# Side-chain substitutions in a nanobody against a DUF433 protein

The target was a DUF433 domain-containing protein from Nostocales.

Target sequence: MATATNIGTLVTCSPDINNGRPVITGTKTSVSRVVVLYKQGANAEEIARRISHLNLAQVYAALAYYHVNRHQIETELAQAEAEYWNLAELHSQKDKNTDE

Starting nanobody binder, numbered sequentially along the chain: QVQLQESGGGLVQAGGSLRLSCAASGRTSGLKVMGWFRKAPGKEREFVAAINLKGDKTYYADSVKGRFAFSRDNAKNTVYLQMNSLKPEDTAVYYCVAAYYAFTLLTNYDDVAYWGQGTQVTVSS

The two are predicted to dock like this:
């Protein structure tokens, strides 16, 4: 008897992995990374080519997870963007102080 | 799609200056950040500088702070990197980049949406 893969097992949320943020099971690749490429205009086949350790099923599972959990993933992306600009602001203040 | 065209590279003596330009064309709406990476022979690509396209806030790698200045003209589709006090270790191919998510420049540059073809900067001693 062939055993079908439960698609839900392709994404893992664990507090010990990626600070509890969802990853593709068995990899270090976050769902949000796949979502970034998708929102930039890449389709699933293009994403699988760019992230070469992923297969197409893993990419589609990440995208399905995103569409079911859009608020969660959009919040993760917004937090990452805010963290980037906070770091840039700190570097700007540090450079200004150094120049004085 | 977005196309990035760099210019302004060349050969310069140590201590000298160059100004790189990057013109963005195509569907540029929605871009949040433009930046520069560089690749020296035998080294991985490294982040150099970025500019927020909405506030003109800038961000520099530690190795170039105080020497490089990033700016944008009022046409907003062209950015400049003024490189002063150049050192031989600044020798590299410089790539203009553009992205919809600024954090991609620091987390995984393979995810950056658009890359230019690169312009060679050579600093002789």
């Amino acid at each position: 008897m062939a055993t079908a893969t439960n698609i839900g097992t392709l994404v893992t949320c664990s507090p010990d992995i990626n600070n509890g943020r969802p990853v593709i099971t068995g990899t270090k690749t976050s769902v949000s990374r796949v979502v970034v490429l998708y929102k930039q205009g890449a389709n699933a086949e293009e994403i699988a080519r760019r992230i070469s350790h992923l297969n197409l099923a893993q990419v589609y599972a990440a995208l399905a997870y995103y569409h079911v959990n859009r608020h969660q993933i959009e919040t993760e992306l917004a937090q990452a963007e805010a963290e980037y600009w906070n770091l840039a602001e700190l570097h700007s203040q540090k450079d200004k102080n150094t120049d004085e | 799609q977005v196309q990035l065209q760099e210019s302004g590279g060349g050969l310069v003596q140590a201590g000298g200056s160059l100004r790189l330009s990057c013109a963005a064309s195509g569907r540029t709406s929605g871009l949040k950040v433009m930046g520069w990476f560089r690749k020296a022979p035998g080294k991985e690509r490294e982040f150099v500088a970025a500019i927020n396209l909405k506030g003109d806030k800038t961000y520099y790698a530690d190795s170039v702070k105080g020497r490089f200045a990033f700016s944008r003209d009022n046409a907003k589709n062209t950015v400049y990197l003024q490189m002063n006090s150049l050192k031989p270790e600044d020798t590299a191919v410089y790539y203009c980049v553009a992205a919809y998510y600024a954090f991609t420049l620091l987390t995984n540059y393979d995810d950056v949406a658009y890359w230019g073809q690169g312009t060679q900067v050579t600093v002789s001693s």

All structures and outcomes described here were predicted by computation, and none was tested experimentally.

## Step 1. Phe103Glu + Asp111Glu

Phe103Glu + Asp111Glu was predicted to reduce affinity sharply, and no reliable complex emerged. In the binder's CDR3 loop, Phe103 had rested against target Val36, Leu77, Ala80 and Glu81, while Asp111 had formed a salt bridge with target Arg33. A carboxylate probably suited the largely nonpolar site at 103 poorly, although the longer acid at 111 may also have contributed.

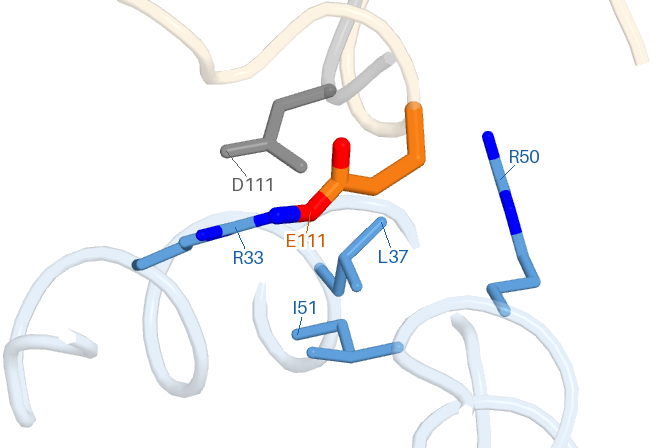
Asp111Glu is shown near target Arg33, Leu37 and Arg50, with the old side chain gray, the new one orange and target residues blue. In every panel, a dashed line is a polar contact in that particular model; a bond that most other predictions lack is treated as absent in the text.

## Step 2. Tyr100Trp + Tyr101Arg

The Tyr100Trp + Tyr101Arg variant was expected to bind much less strongly than the parent sequence. These CDR3 tyrosines had lain against target Gln40 and Val36, respectively, and the variant could not be placed with confidence. Either a larger ring at 100 or a charge beside the nonpolar valine could have been responsible.

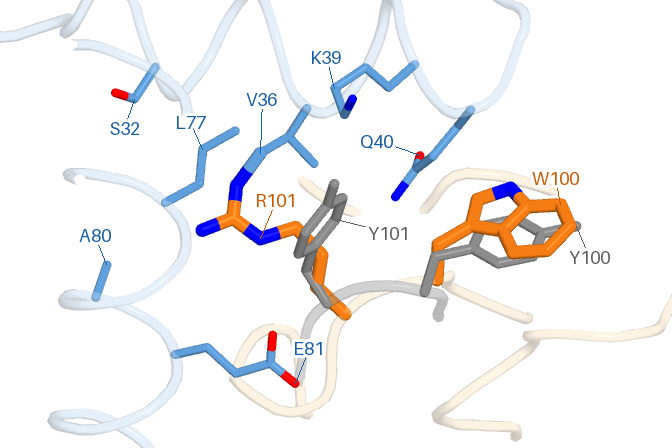
Tyr100Trp + Tyr101Arg is shown with target Val36, Lys39, Gln40 and Leu77.

## Step 3. Phe103Tyr

With Phe103Tyr in place, the binder was predicted to underperform the parent sequence, and its position on the target became uncertain. The substitution added only a hydroxyl group. The site formed by target Val36, Leu77 and Ala80 may have offered that group neither room nor a hydrogen-bonding partner.

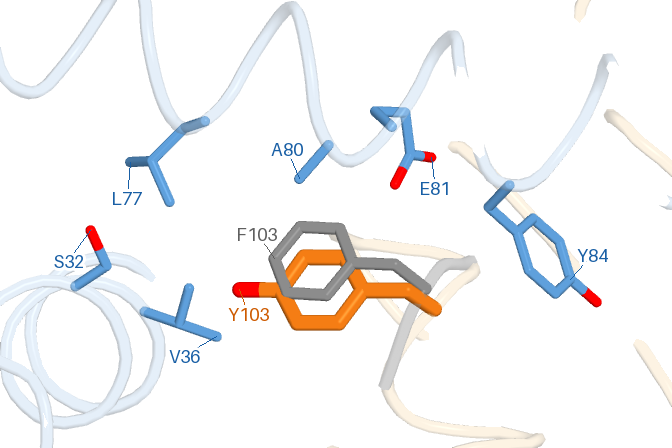
Phe103Tyr is shown among target Val36, Leu77, Ala80 and Glu81.

## Step 4. Thr58Val

For binding to the target, Thr58Val was predicted to be neutral, and it was not retained. Thr58, in CDR2, had only grazed target Ala88, and the similarly shaped valine made no lasting contact. Elsewhere, binder Asp110 gained a backbone hydrogen bond to target Arg50, while binder Lys65 lost its salt bridge to target Asp95.

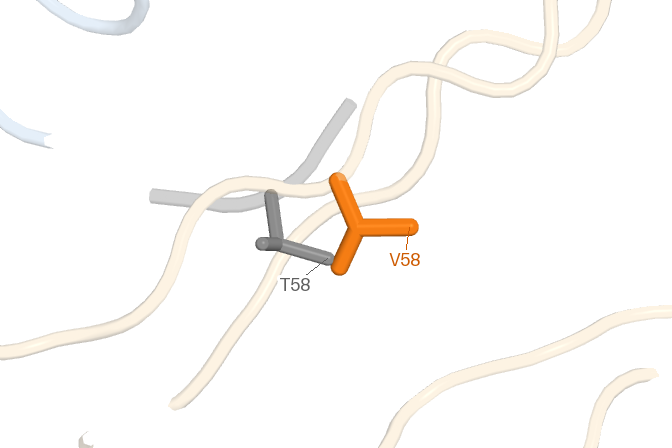
Thr58Val is shown with no target residue close enough to be drawn.

## Step 5. Lys57Arg + Thr104Leu

Lys57Arg + Thr104Leu was predicted to make a better binder, and the variant became the parent sequence. In CDR2, Lys57 had formed a salt bridge with target Glu89, whereas arginine lay against target Trp85, whose ring could suit a flat guanidinium group. In CDR3, leucine packed against target Val36, which threonine had scarcely reached. Binder Phe103 gave up its own contact with that valine, and binder Lys65 stopped packing on target His91. Either substitution could have supplied the gain.

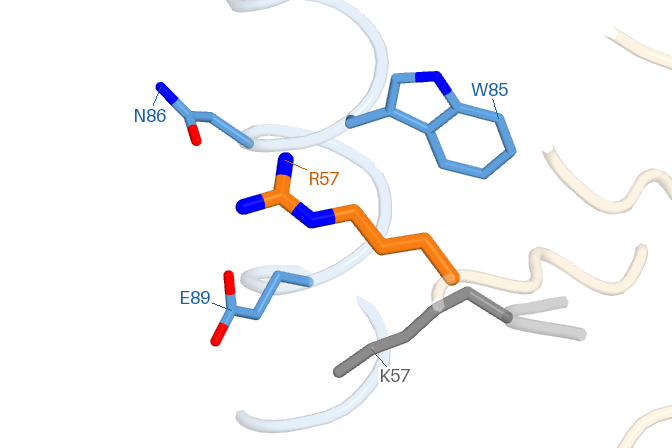
Lys57Arg is shown with target Trp85 and Glu89.

## Step 6. Thr58Ile

Thr58Ile was predicted to reduce affinity. Threonine had brushed target Trp85 and Ala88, but isoleucine held no steady contact. Binder Val33 gained packing on target Trp85, and binder Ala113 lost it on target Gln40. These small changes did not clearly explain the result.

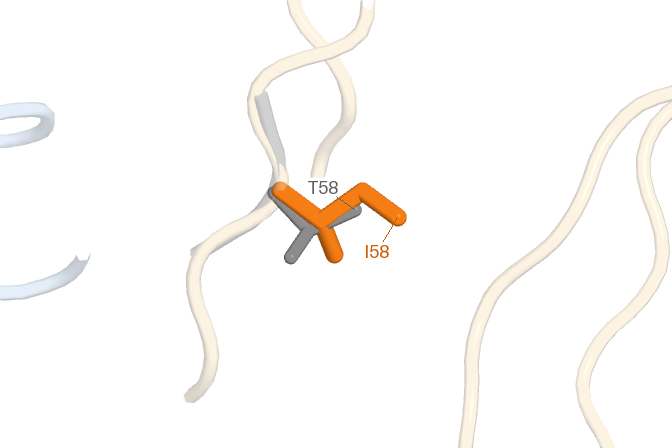
Thr58Ile is shown with the old binder overlaid on the new pose and no target residue near enough to draw.

## Step 7. Asn52Asp + Tyr109Pro

The Asn52Asp + Tyr109Pro variant was predicted to bind more strongly, and both substitutions were carried forward. CDR2 residue 52 packed on target Trp85 before and after, and CDR3 residue 109 had no persistent target contact in either form. Asp62, in the binder's framework, gained a hydrogen bond to target His91. The benefit may have been indirect, perhaps through proline stiffening the loop, but the substitutions were not tried separately.

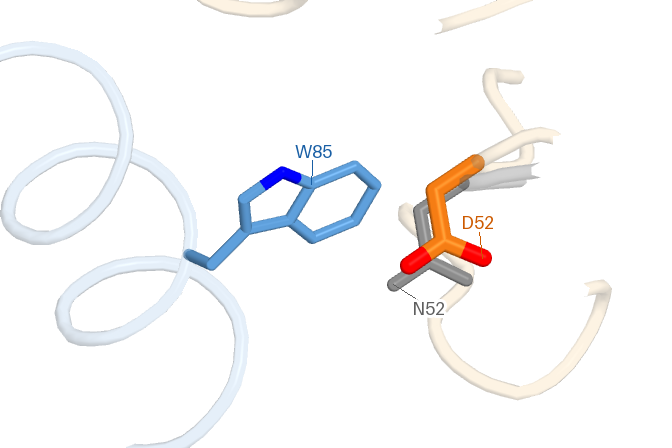
Asn52Asp is shown beside target Trp85.

## Step 8. Ala102Trp + Ala113Tyr

With Ala102Trp + Ala113Tyr in CDR3, the binder was predicted to fall far below the parent sequence. Tyr113 extended the alanine's contact with target Gln40 to Gly41, Ala42, Glu46 and Arg50, and new salt bridges formed elsewhere. Trp102 still touched target Tyr84 and Trp85, but binder residues 102 and 103 both lost their backbone hydrogen bonds to target Glu81. Binder Phe103 also left target Leu77. The added bulk may have unseated the loop, at a cost that the new contacts could not repay.

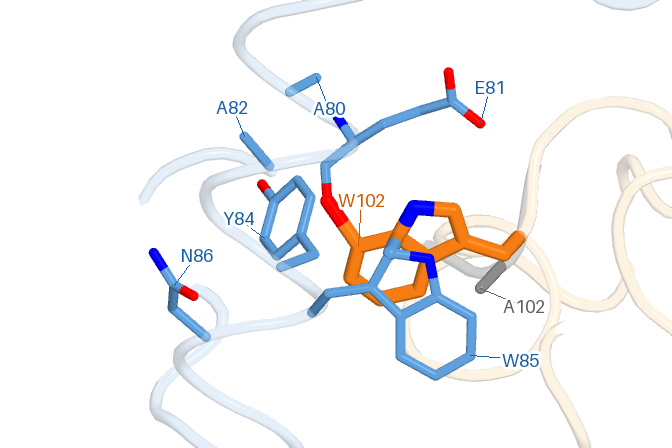
Ala102Trp is shown with target Glu81, Tyr84 and Trp85.

## Step 9. Asn108Tyr

For binding, Asn108Tyr was predicted to be detrimental. The CDR3 asparagine had lightly touched target Arg33, and tyrosine found no stable partner. Binder Tyr100 also lost its packing on target Lys39, suggesting a disturbance passed along the loop.

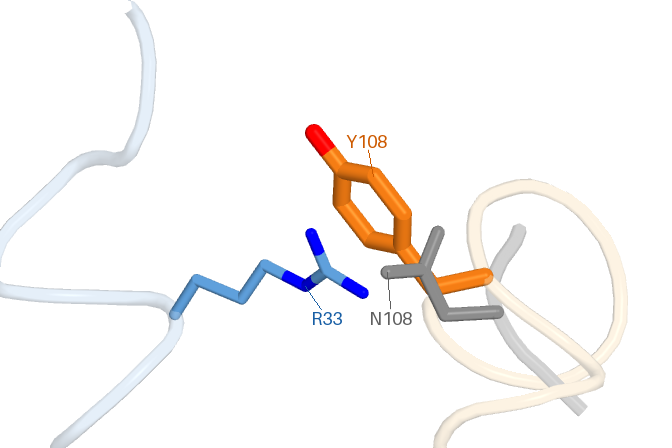
Asn108Tyr is shown near target Arg33.

## Step 10. Ala99Ser + Tyr100Gln

Ala99Ser + Tyr100Gln was expected to make a worse binder. In CDR3, Ser99 hydrogen-bonded to target Gln40, which alanine had hardly touched. Gln100 bonded to the backbone of target Lys39 but lacked the tyrosine's packing on Lys39 and Gln40. Binder Tyr101 gained contact with target Gln40 while losing its hydrogen bond to Lys39 and its packing on Leu77. The new polar contacts apparently did not make up for the lost aromatic ones.

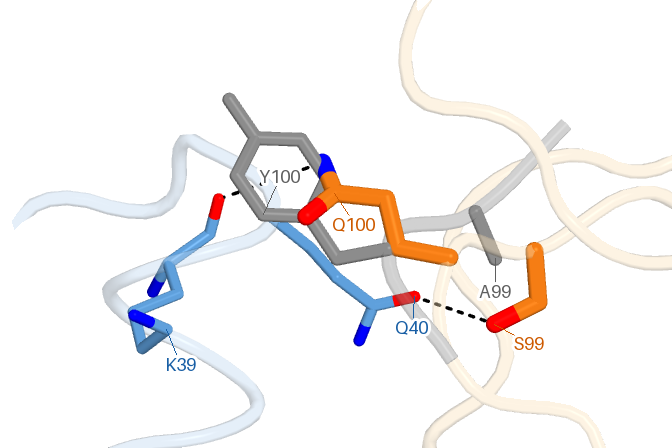
Ala99Ser + Tyr100Gln is shown with target Lys39 and Gln40.

## Step 11. Leu106Arg

Leu106Arg was predicted to enhance affinity greatly, and it entered the parent sequence. Both leucine and arginine packed on target Tyr84 from this CDR3 position, so the contacts alone did not explain the gain. A polar side chain may have been better suited to the site, provided that it still reached the ring.

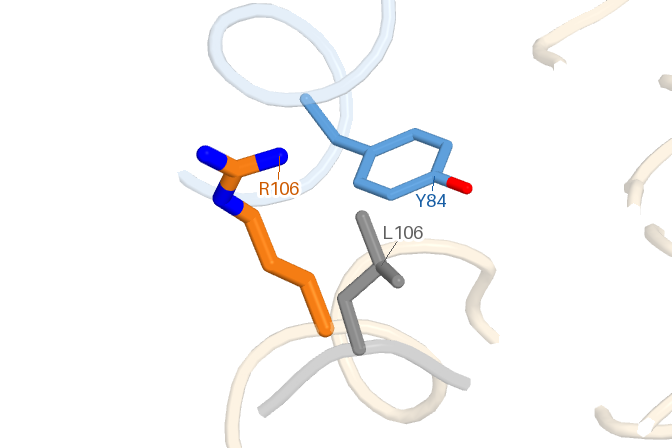
Leu106Arg is shown against target Tyr84.

## Step 12. Thr58Ile + Ala102Trp

The Thr58Ile + Ala102Trp variant was computed to bind far less strongly, and it gave no dependable binding pose. Binder Ala102 had sat against target Tyr84 and Trp85 with its backbone bonded to Glu81, where tryptophan was plausibly too large. However, Thr58Ile had been unfavorable alone in an earlier parent sequence and may have shared responsibility.

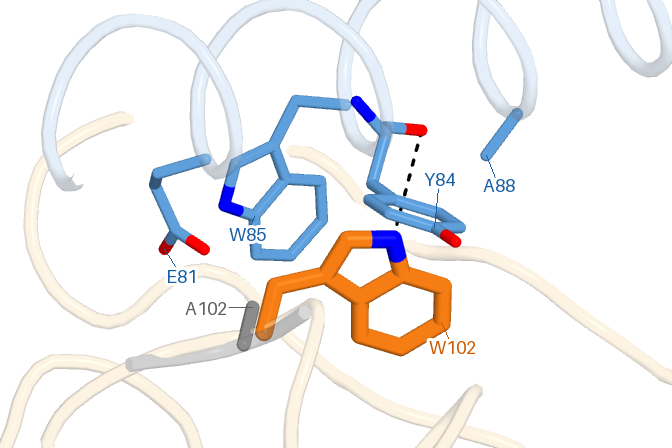
Ala102Trp is shown with target Glu81, Tyr84, Trp85 and Ala88.

## Step 13. Asp52Thr + Arg57Tyr

With Asp52Thr + Arg57Tyr in place, the binder was predicted to perform far worse than the parent sequence. Both CDR2 positions still touched target Trp85, and Tyr57 also reached target Glu89. The binder shifted, however, relieving a like-charge approach between its Asp62 and target Asp95 but taking its Phe103 off target Leu77. That loss of nonpolar packing may have outweighed the gains.

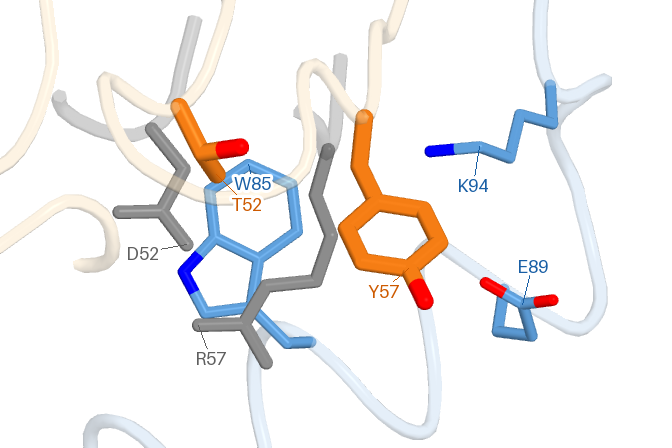
Asp52Thr + Arg57Tyr is shown with target Trp85, Glu89 and Lys94.

## Step 14. Arg106Ser + Tyr114Ala

For binding, Arg106Ser + Tyr114Ala was predicted to be beneficial, and the variant became the parent sequence. Serine kept the contact with target Tyr84, suggesting that position 106 needed neither length nor positive charge. At the end of CDR3, Ala114 gave up the tyrosine's hydrogen bond to the backbone of target Gln40. The contacts did not reveal why the pair helped.

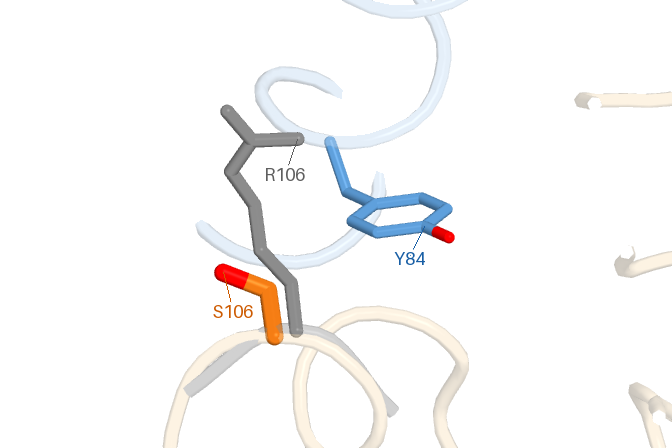
Arg106Ser is shown beside target Tyr84.

## Step 15. Arg57Lys + Phe103Gly

Arg57Lys + Phe103Gly was expected to make a much worse binder, for which no convincing complex was found. Glycine removed the ring that had packed on target Leu77, Ala80 and Glu81, and lysine replaced the arginine lying on target Trp85. Because the starting binder had accommodated Lys57, the missing ring was the likelier cause.

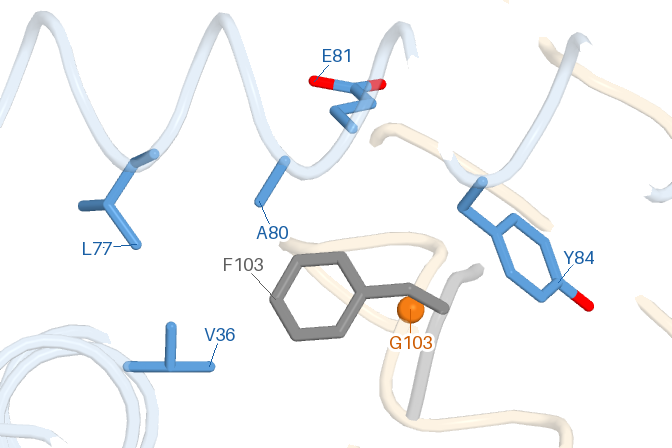
Phe103Gly is shown with target Val36, Leu77, Ala80 and Glu81.

## Step 16. Tyr59Leu + Tyr100Phe

Tyr59Leu + Tyr100Phe was predicted to leave affinity about the same, and it was not adopted. In CDR2, Leu59 preserved the packing on target Tyr84 and Ala88 but not on His91. Phe100 kept the tyrosine's packing on target Lys39 and Gln40 and its backbone hydrogen bond to Gln40, suggesting that the hydroxyl was dispensable.

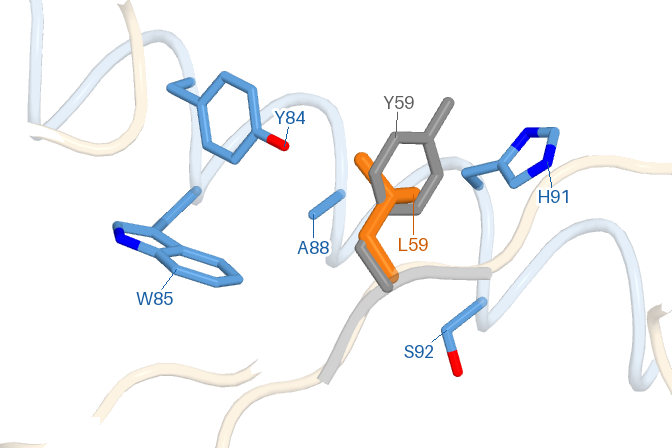
Tyr59Leu is shown with target Tyr84, Ala88 and His91.

## Step 17. Arg27Lys + Thr58Trp

The Arg27Lys + Thr58Trp variant was expected to bind about as strongly as the parent sequence, which was kept. In CDR1, lysine lost the arginine's faint contacts with target Lys39, Gln40 and Gly41. Trp58, like threonine, only skimmed target Trp85 and Ser92, adding a light touch on Ala88. Both positions appeared peripheral.

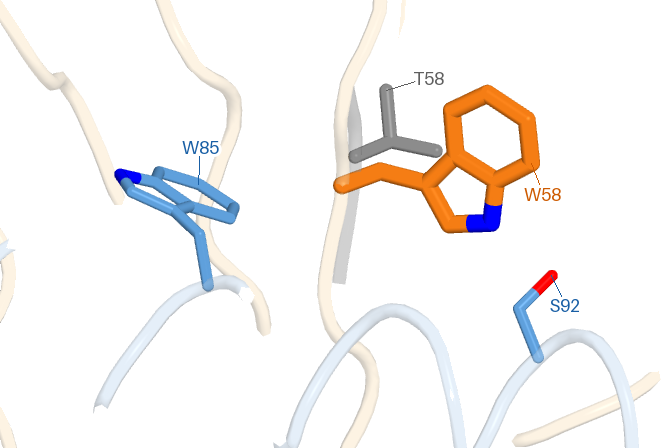
Thr58Trp is shown near target Trp85 and Ser92.

## What the predictions favored

The best design came from step 14 and was predicted to bind far better than the starting binder, with a confidently modelled interface. Relative to the start, it carried Asn52Asp + Lys57Arg + Thr104Leu + Leu106Ser + Tyr109Pro + Tyr114Ala.

Final sequence: QVQLQESGGGLVQAGGSLRLSCAASGRTSGLKVMGWFRKAPGKEREFVAAIDLKGDRTYYADSVKGRFAFSRDNAKNTVYLQMNSLKPEDTAVYYCVAAYYAFLLSTNPDDVAAWGQGTQVTVSS

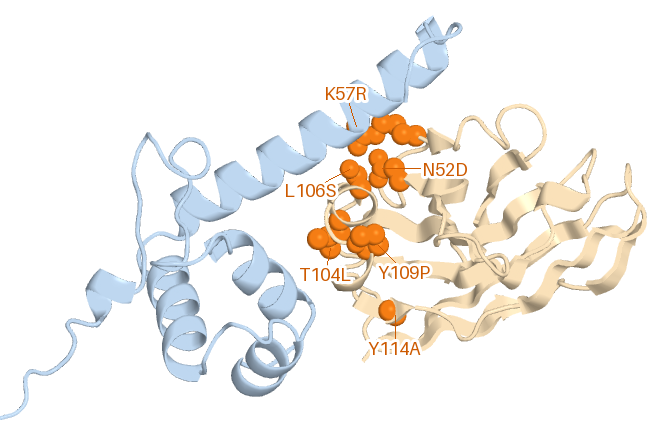
The final complex is shown with the target pale blue, the binder pale orange and the side chains that differ from the start as orange spheres.

The predictions favored a CDR3 fitted closely to the target's helices. At its center, a small residue at 102 and phenylalanine at 103 made backbone hydrogen bonds to target Glu81, with the ring against target Leu77 and Ala80. Binder Tyr101 and Leu104 covered target Val36, an aromatic residue at 100 lay on target Lys39 and Gln40, and binder Asp111 paired with target Arg33. At 106, beside target Tyr84, the better designs carried polar arginine or serine.

In CDR2, the favored designs placed Asp52 and Arg57 against target Trp85, and tyrosine or leucine at 59 against target Tyr84 and Ala88. Binder framework residues Asp62 and Lys65 reached target His91 and Asp95, respectively.

The predictions argued against replacing binder Phe103, even with tyrosine, and against Ile58 and Tyr108. They also disfavored tryptophan at 102, loss of the rings at 100 or 101, and the joint replacement of Asp52 and Arg57, although these changes were seen only in pairs. Extra peripheral contacts brought no predicted benefit when the center of CDR3 lost its fit.